User: The target is a coil containing protein from a Pseudomonadota bacterium.

Target sequence: MKYLKIDKCEAFNRRVSELAQARSMEPPREQNTLDLLEVMVNGMPQGGFDPATMKKRLRLMDVIEQARTNGMADQVGFEDADFEELKACAKSAKWVMLSADIVALTDEIEAGGSGS

Starting nanobody, numbered sequentially along the chain: QVQLQESGGGTVQPGGSLKLSCSAAPELYASLQSMGWFRQAPGQEREFVAGILLYNGDSYYADSVKGRFTISRDNAMNAVYLQMNSVKAEDTAVYYCAAGTAGGYGLFDEDYDYWGQGTQVTVSS

The predicted pose of the binder on its target:
């Protein structure tokens, strides 16, 4: 099992709020680590989805949704094989904005998270 | 090459309603994280109208249209829609569909990789 901390992503949300104000709009709902992970998992893999990759991505989404329904969870855990797919997701993810929270999450994933 | 197809533009009375549609080629749609609508009135810069995250359906709006316009998606049809209600003369513009492969909230033209040709909406009394 590999674990990632669930944080409020304050730098991400502050940046979104600044950009939203520049466009004369209210900021969208606040994001946390699970929301950033969801973006990474929903990215298109190079060459599209094959069935094996599709199965791994669907398991990652299930883990994220289970953690979301546990309102008191402070971390999310992945099986080791699924965490390797998450590394691929993080490596290939592209973002429209600069954020320290994106970098920190990406670095945590690439470092292997926290072992049990 | 055209990969986004807008439709539904036209003339509408003030206070009326109009629904815009934007469909993407299936292979393109599968690669997208977000879609949105921009508009450009004569002599104006193109401005953001509304956006949607395709994977969870979260939508966001410019203040000038919030409460009047609704963006929605249909992943089965590879499409997004802009329902325009309570339209005003200031809504007269060419409306552009935009689509992006990068994550996060696309608010600026450069946040989107693909663009439609535009569809004219004219609010006249």
């Amino acid at each position: 099992m590999k674990y990632l901390k669930i944080d409020k992503c304050e730098a991400f949300n502050r940046r979104v709020s600044e950009l939203a104000q520049a466009r004369s709009m209210e900021p969208p709902r606040e994001q946390n680590t699970l929301d950033l992970l969801e973006v990474m998992v929903n990215g298109m893999p190079q060459g599209g989805f094959d069935p094996a990759t599709m199965k791994k991505r669907l398991r990652l989404m299930d883990v994220i949704e289970q953690a979301r329904t546990n309102g008191m969870a402070d971390q999310v855990g992945f099986e080791d094989a699924d965490f390797e797919e998450l590394k691929a997701c993080a490596k290939s993810a592209k973002w429209v904005m600069l954020s320290a929270d994106i970098v920190a999450l990406t670095d945590e994933i690439e470092a292997g998270g926290s072992g049990s | 090459q055209v990969q986004l197809q807008e439709s539904g533009g036209g003339t509408v009375q003030p206070g009326g309603s109009l629904k815009l549609s934007c469909s993407a080629a299936p292979e393109l749609y599968a690669s997208l994280q977000s879609m949105g609508w921009f508009r450009q009135a004569p002599g104006q810069e193109r401005e953001f109208v509304a956006g949607i995250l395709l994977y969870n359906g979260d939508s966001y709006y410019a203040d000038s249209v919030k409460g009047r316009f609704t963006i929605s998606r249909d992943n089965a049809m590879n499409a997004v829609y802009l329902q325009m209600n309570s339209v005003k003369a200031e809504d007269t513009a060419v409306y552009y569909c935009a689509a992006g492969t990068a994550g996060g909230y696309g608010l600026f033209d450069e946040d989107y990789d693909y663009w439609g040709q535009g569809t004219q909406v004219t609010v006249s009394s």

Model: All structures and binding outcomes here are computed predictions, not laboratory measurements.

User: In the first round, is S31I/L107W predicted to leave binding intact?

Model: No, it severely impairs predicted binding. In the binder's CDR1, Ile31 touches target Met44 as serine does. In CDR3, Leu107 rests against target Leu19, Ala20 and Met25, with a backbone hydrogen bond to Arg23. Tryptophan reaches Val16 and Pro28 but gives up Ala20 and that bond, while binder Tyr60 loses Met25. The indole may be too bulky, though neither mutation is tested alone.

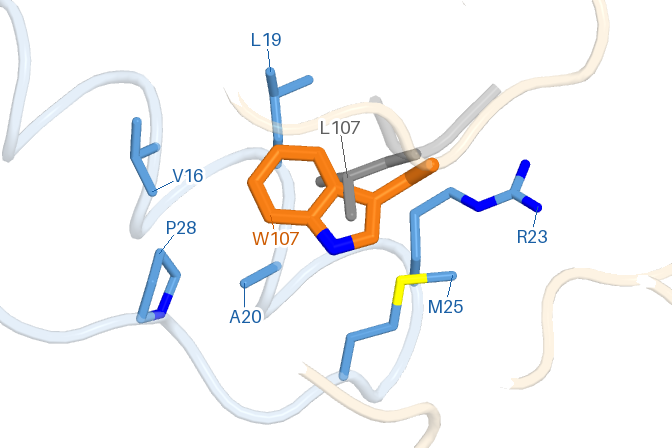
L107W beside target Val16, Leu19, Ala20, Arg23, Met25 and Pro28, with the old side chain gray, the new one orange and target residues blue. Each close-up shows one of several predicted models, with close polar atoms joined by dashes; the text counts only contacts that most of the models share.

User: Would Y55V/L107W be expected to mature affinity?

Model: No, it sharply erodes predicted affinity. Tyr55 in CDR2 lies along target Glu38, Val39 and Asn42, whereas the shorter valine reaches only Asn42, which gains a hydrogen bond from binder Gln33. Trp107 keeps the bond to target Arg23 this time, but the Ala20 contact and binder Tyr60's contact with Met25 disappear again. The shared tryptophan is a likely culprit.

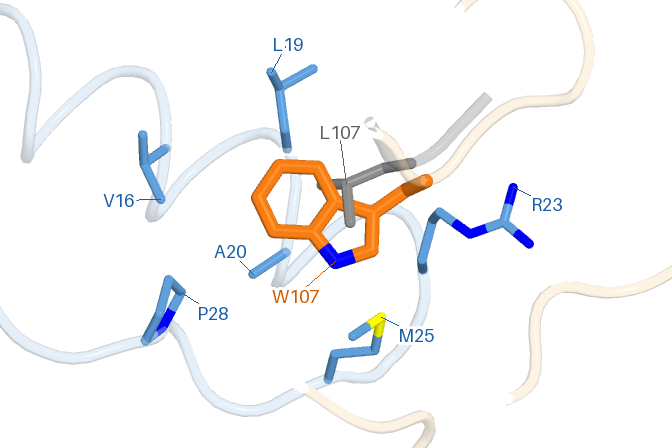
L107W among target Val16, Leu19, Ala20, Arg23, Met25 and Pro28.

User: Does G106W help or hurt?

Model: It hurts predicted binding. Gly106 in CDR3 has no lasting contact with the target, and tryptophan adds one with target Val96. That gain doesn't explain the result; perhaps the loop needs glycine's flexibility or small size.

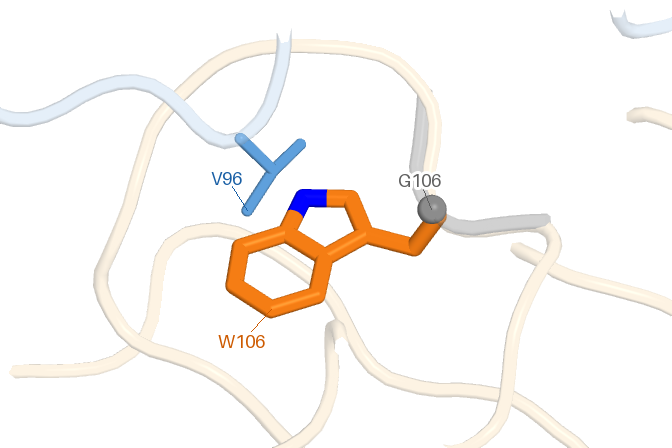
G106W next to target Val96.

User: Does Y55M preserve binding in the predictions?

Model: No, modelled binding weakens. Met55 keeps target Asn42 and reaches Met61, but lets go of Glu38 and Val39. Added contacts from binder Gln33 to Asn42 and binder Asp58 to target Arg29 don't compensate. A flat ring probably covers this helix better than a flexible chain.

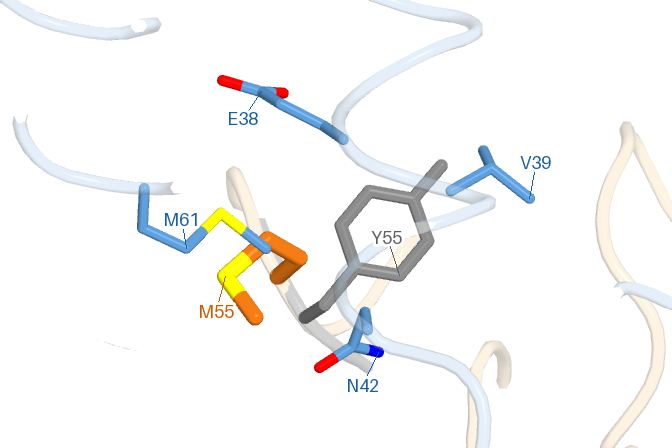
Y55M with target Glu38, Val39, Asn42 and Met61.

User: Would Y60F/G103E be predicted to raise affinity?

Model: No, computed affinity falls steeply, and the nanobody can't be placed reliably. In the parent, CDR2's Tyr60 touches target Met25, and CDR3's Gly103 forms backbone-to-backbone hydrogen bonds with target Lys94 and Val96. Glutamate may crowd that close pairing, but the loss of Tyr60's hydroxyl could also matter.

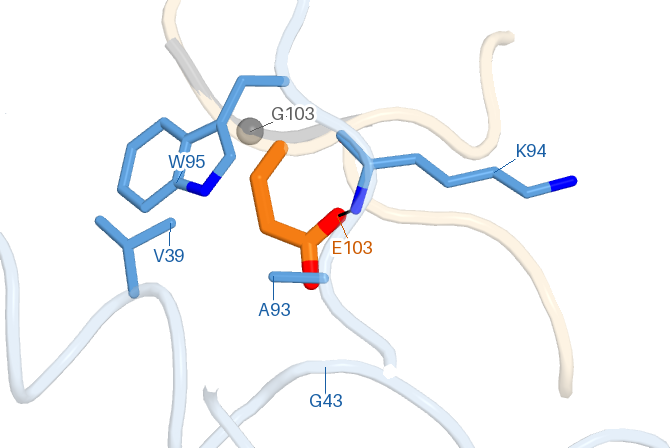
G103E near target Val39, Gly43, Ala93, Lys94 and Trp95.

User: Is L107S/D111S a help or a hindrance?

Model: A hindrance, with weaker binding predicted. Ser107 only grazes target Arg23, abandoning leucine's contacts with Leu19, Ala20 and Met25. Further along CDR3, Ser111 meets target Val96 as aspartate does. Lost hydrophobic packing at 107 seems the likelier cause, although the round doesn't separate the two.

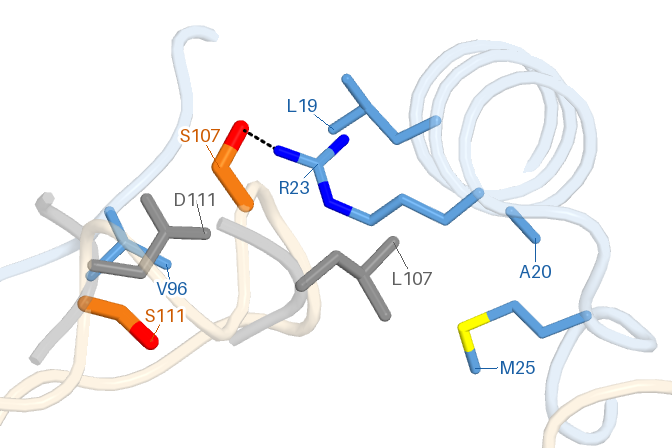
L107S/D111S with target Leu19, Ala20, Arg23, Met25 and Val96.

User: Does modelled binding hold up under Q33W?

Model: No, it is predicted to suffer badly. Gln33 in CDR1 hydrogen bonds to the backbone of target Val39. With tryptophan, no dependable binding arrangement emerges, suggesting too little room for a large, rigid ring beside this helix.

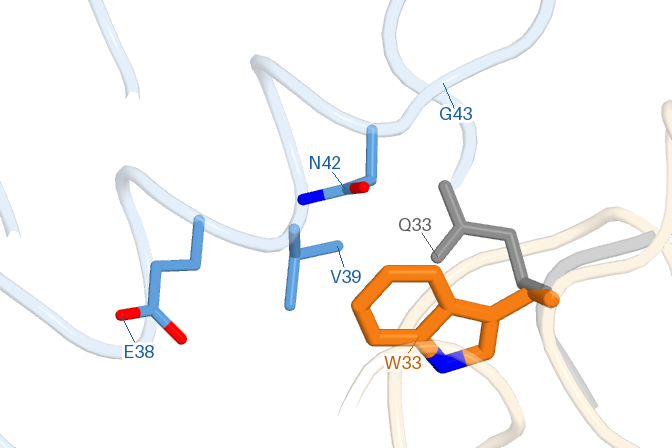
Q33W beside target Glu38, Val39, Asn42 and Gly43.

User: Would Y105G count as affinity-maturing in the predictions?

Model: No, it erodes computed affinity. Tyr105 in CDR3 nestles against target Val16, Pro28 and Gln31, hydrogen bonding to the last. Glycine gives all that up and merely brushes target Val96. Binder Tyr60 gains Pro28 and binder Asp109 forms a salt bridge with target Arg23, but these apparently can't replace the ring.

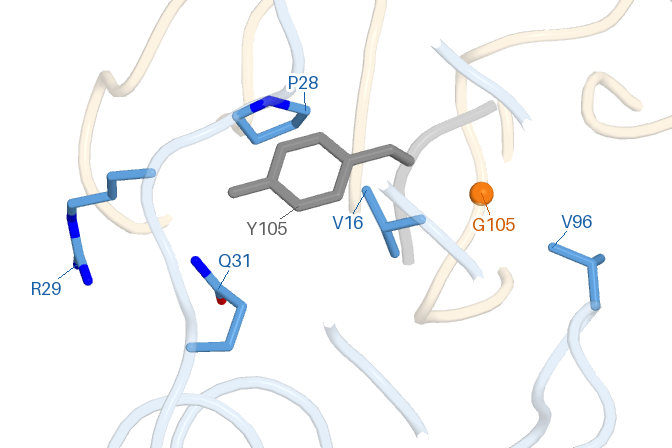
Y105G with target Val16, Pro28, Arg29, Gln31 and Val96.

User: And D111Y, does it help or hurt?

Model: It hurts, according to the prediction. Either side chain at binder position 111 contacts target Val96, and binder Tyr60 even picks up target Pro28. The contacts leave this decline unexplained.

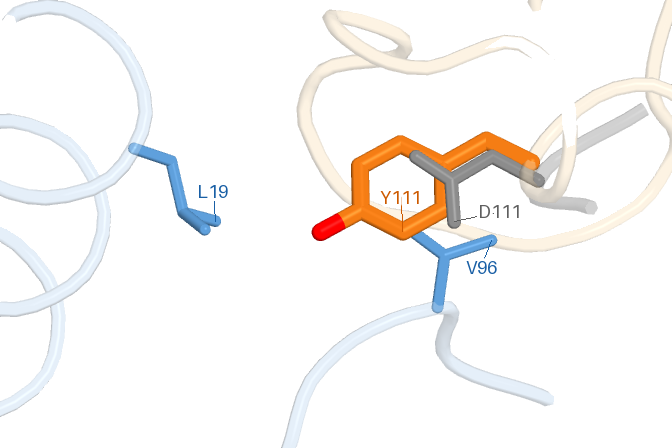
D111Y near target Leu19 and Val96.

User: Is S31M/N56S expected to leave binding intact?

Model: No, it impairs predicted binding. Binder Met31 sits against target Met44, so the longer side chain finds no new partner. In CDR2, Ser56 loses asparagine's faint contacts with target Arg29 and Glu38, while binder Asp58 settles against Arg29. These small shifts don't identify which mutation is responsible.

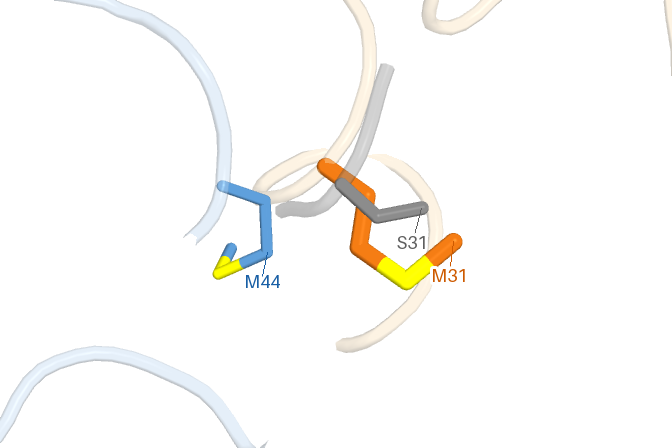
S31M beside target Met44.

User: Would S31I/Q33W mature the modelled affinity?

Model: No, predicted affinity drops greatly. The complex is too uncertain to say what becomes of the parent's contacts with target Met44 and Val39. Q33W does similar damage alone, and Ile31 offers no rescue. The starting nanobody remains the parent.

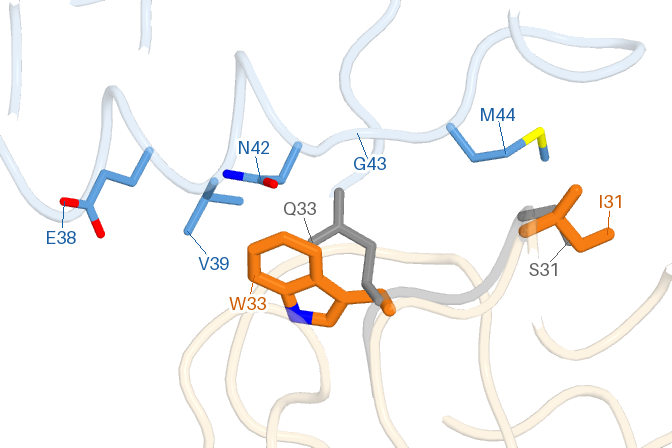
S31I/Q33W with target Glu38, Val39, Asn42, Gly43 and Met44.

User: Does A102R/L107F help or hurt?

Model: It helps predicted binding, and both mutations enter the parent. In CDR3, Arg102 keeps alanine's contacts with target Lys94 and Trp95 and adds Val96, plausibly through its long aliphatic stem. Phe107 retains target Leu19, Ala20 and Met25 and extends to Val16 and Pro28, though the backbone bond to Arg23 isn't seen here. A phenyl ring may fill this hydrophobic patch without tryptophan's excess bulk, but either mutation could supply the gain.

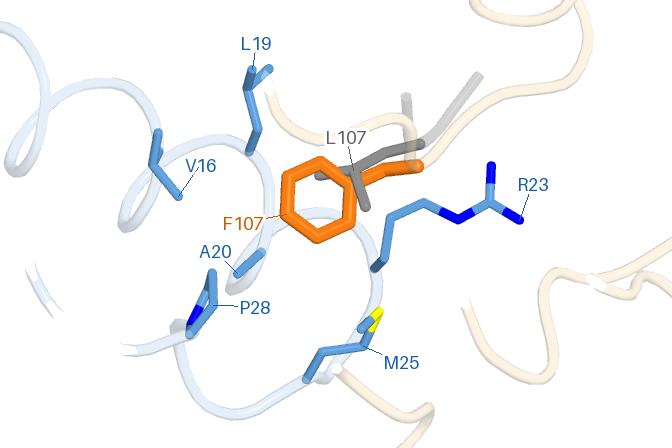
L107F among target Val16, Leu19, Ala20, Arg23, Met25 and Pro28.

User: On that parent, does Y105F leave predicted binding intact?

Model: Yes, and it improves it in the prediction, so Phe105 is carried forward. The ring still lies against target Val16, Pro28 and Gln31, without the hydrogen bond to Gln31. Binder Tyr60 gains Pro28, while binder Asp58 loses some contact with target Arg29. Taken with Y105G, this suggests the ring is what matters; the hydroxyl's bond may not repay the cost of shedding water.

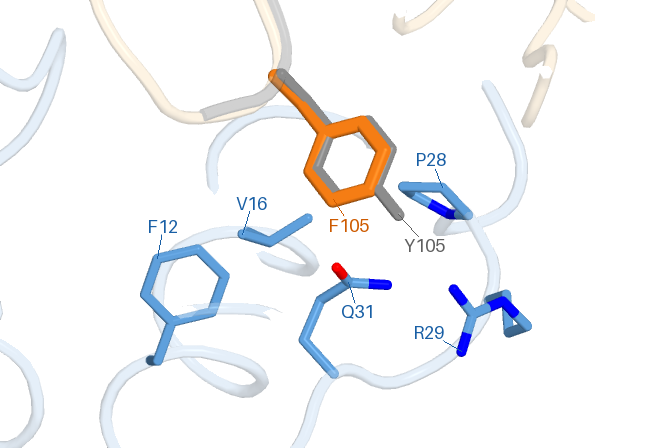
Y105F with target Phe12, Val16, Pro28, Arg29 and Gln31.

User: Would F107Y/D109E be expected to mature affinity?

Model: No, modelled affinity declines, and the parent stays. Tyr107 holds target Leu19, Ala20, Arg23 and Met25 but loses Val16 and Pro28, and binder Tyr60 also loses Pro28. In CDR3, Glu109 drops aspartate's glancing contact with Arg23. The added hydroxyl may be unwelcome in a nonpolar patch, though its effect isn't isolated.

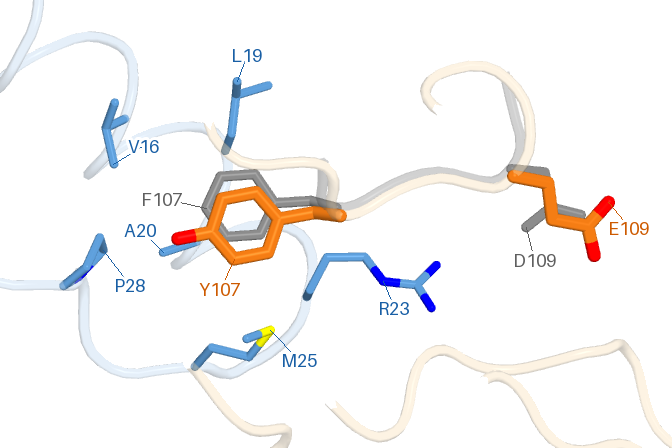
F107Y/D109E near target Val16, Leu19, Ala20, Arg23, Met25 and Pro28.

User: Is Q33L/T101R helpful or harmful?

Model: Helpful: predicted binding strengthens, and both mutations are kept. Leu33 trades glutamine's hydrogen bond to target Val39 for packing against Asn42, apparently fitting where tryptophan can't. CDR3 position 101 makes no consistent target contact as threonine or arginine. An indirect effect through charge or loop shape remains possible, so leucine can't take sole credit.

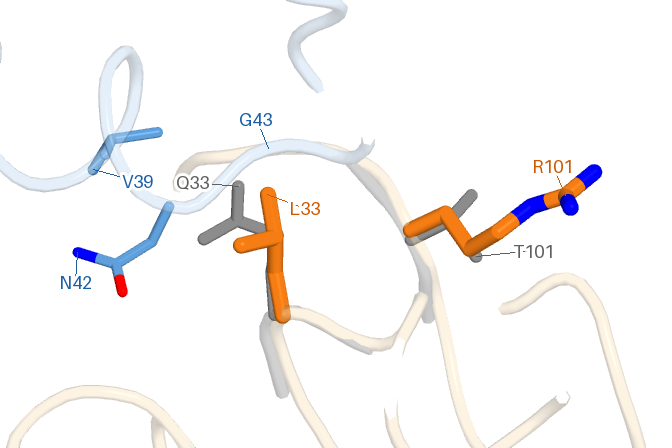
Q33L/T101R with target Val39, Asn42 and Gly43.

User: Which design is best overall?

Model: The one carrying Q33L/T101R/A102R/Y105F/L107F. It is predicted to bind far better than the starting nanobody, with a confidently modelled interface.

Its sequence: QVQLQESGGGTVQPGGSLKLSCSAAPELYASLLSMGWFRQAPGQEREFVAGILLYNGDSYYADSVKGRFTISRDNAMNAVYLQMNSVKAEDTAVYYCAAGRRGGFGFFDEDYDYWGQGTQVTVSS

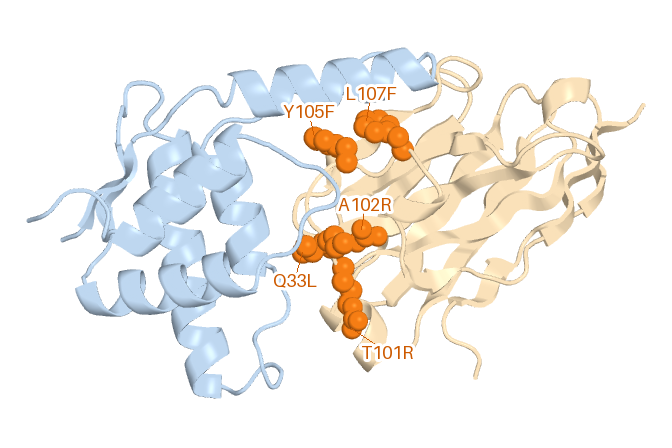
The whole final complex, with the target pale blue, the binder pale orange and side chains that differ from the start as orange spheres.

User: What does this target want from a binder?

Model: The predictions favor plain aromatic rings in CDR3. Phe105 and Phe107 cover the target's hydrophobic surface of Val16, Leu19, Ala20, Met25 and Pro28, with the unchanged binder Phe108 against Leu19 and Arg23. Nearby, binder Gly103 pairs with the backbone of target Lys94 and Val96, a stretch also contacted by binder Arg102 and Asp111.

Along the target helix bearing Glu38, Val39 and Asn42, they favor tyrosine at binder position 55 and a medium-sized residue at 33, with leucine doing best when paired with Arg101. The best design also retains binder Phe48, Tyr60 and Asp63 against target Met25, plus salt bridges from binder Asp58 and Lys66 to target Arg29 and Glu26, respectively, though none of these is tested alone.

They disfavor tryptophan at binder positions 33 and 106, tyrosine at 111, and removing the ring at 55 or 105. Paired mutations also argue, less directly, against glutamate at 103, larger hydrophobic residues at 31, and serine, tyrosine or tryptophan at 107. Overall, the predictions reward nonpolar side chains sized to their site, with the CDR3 glycines at 103 and 106 left in place.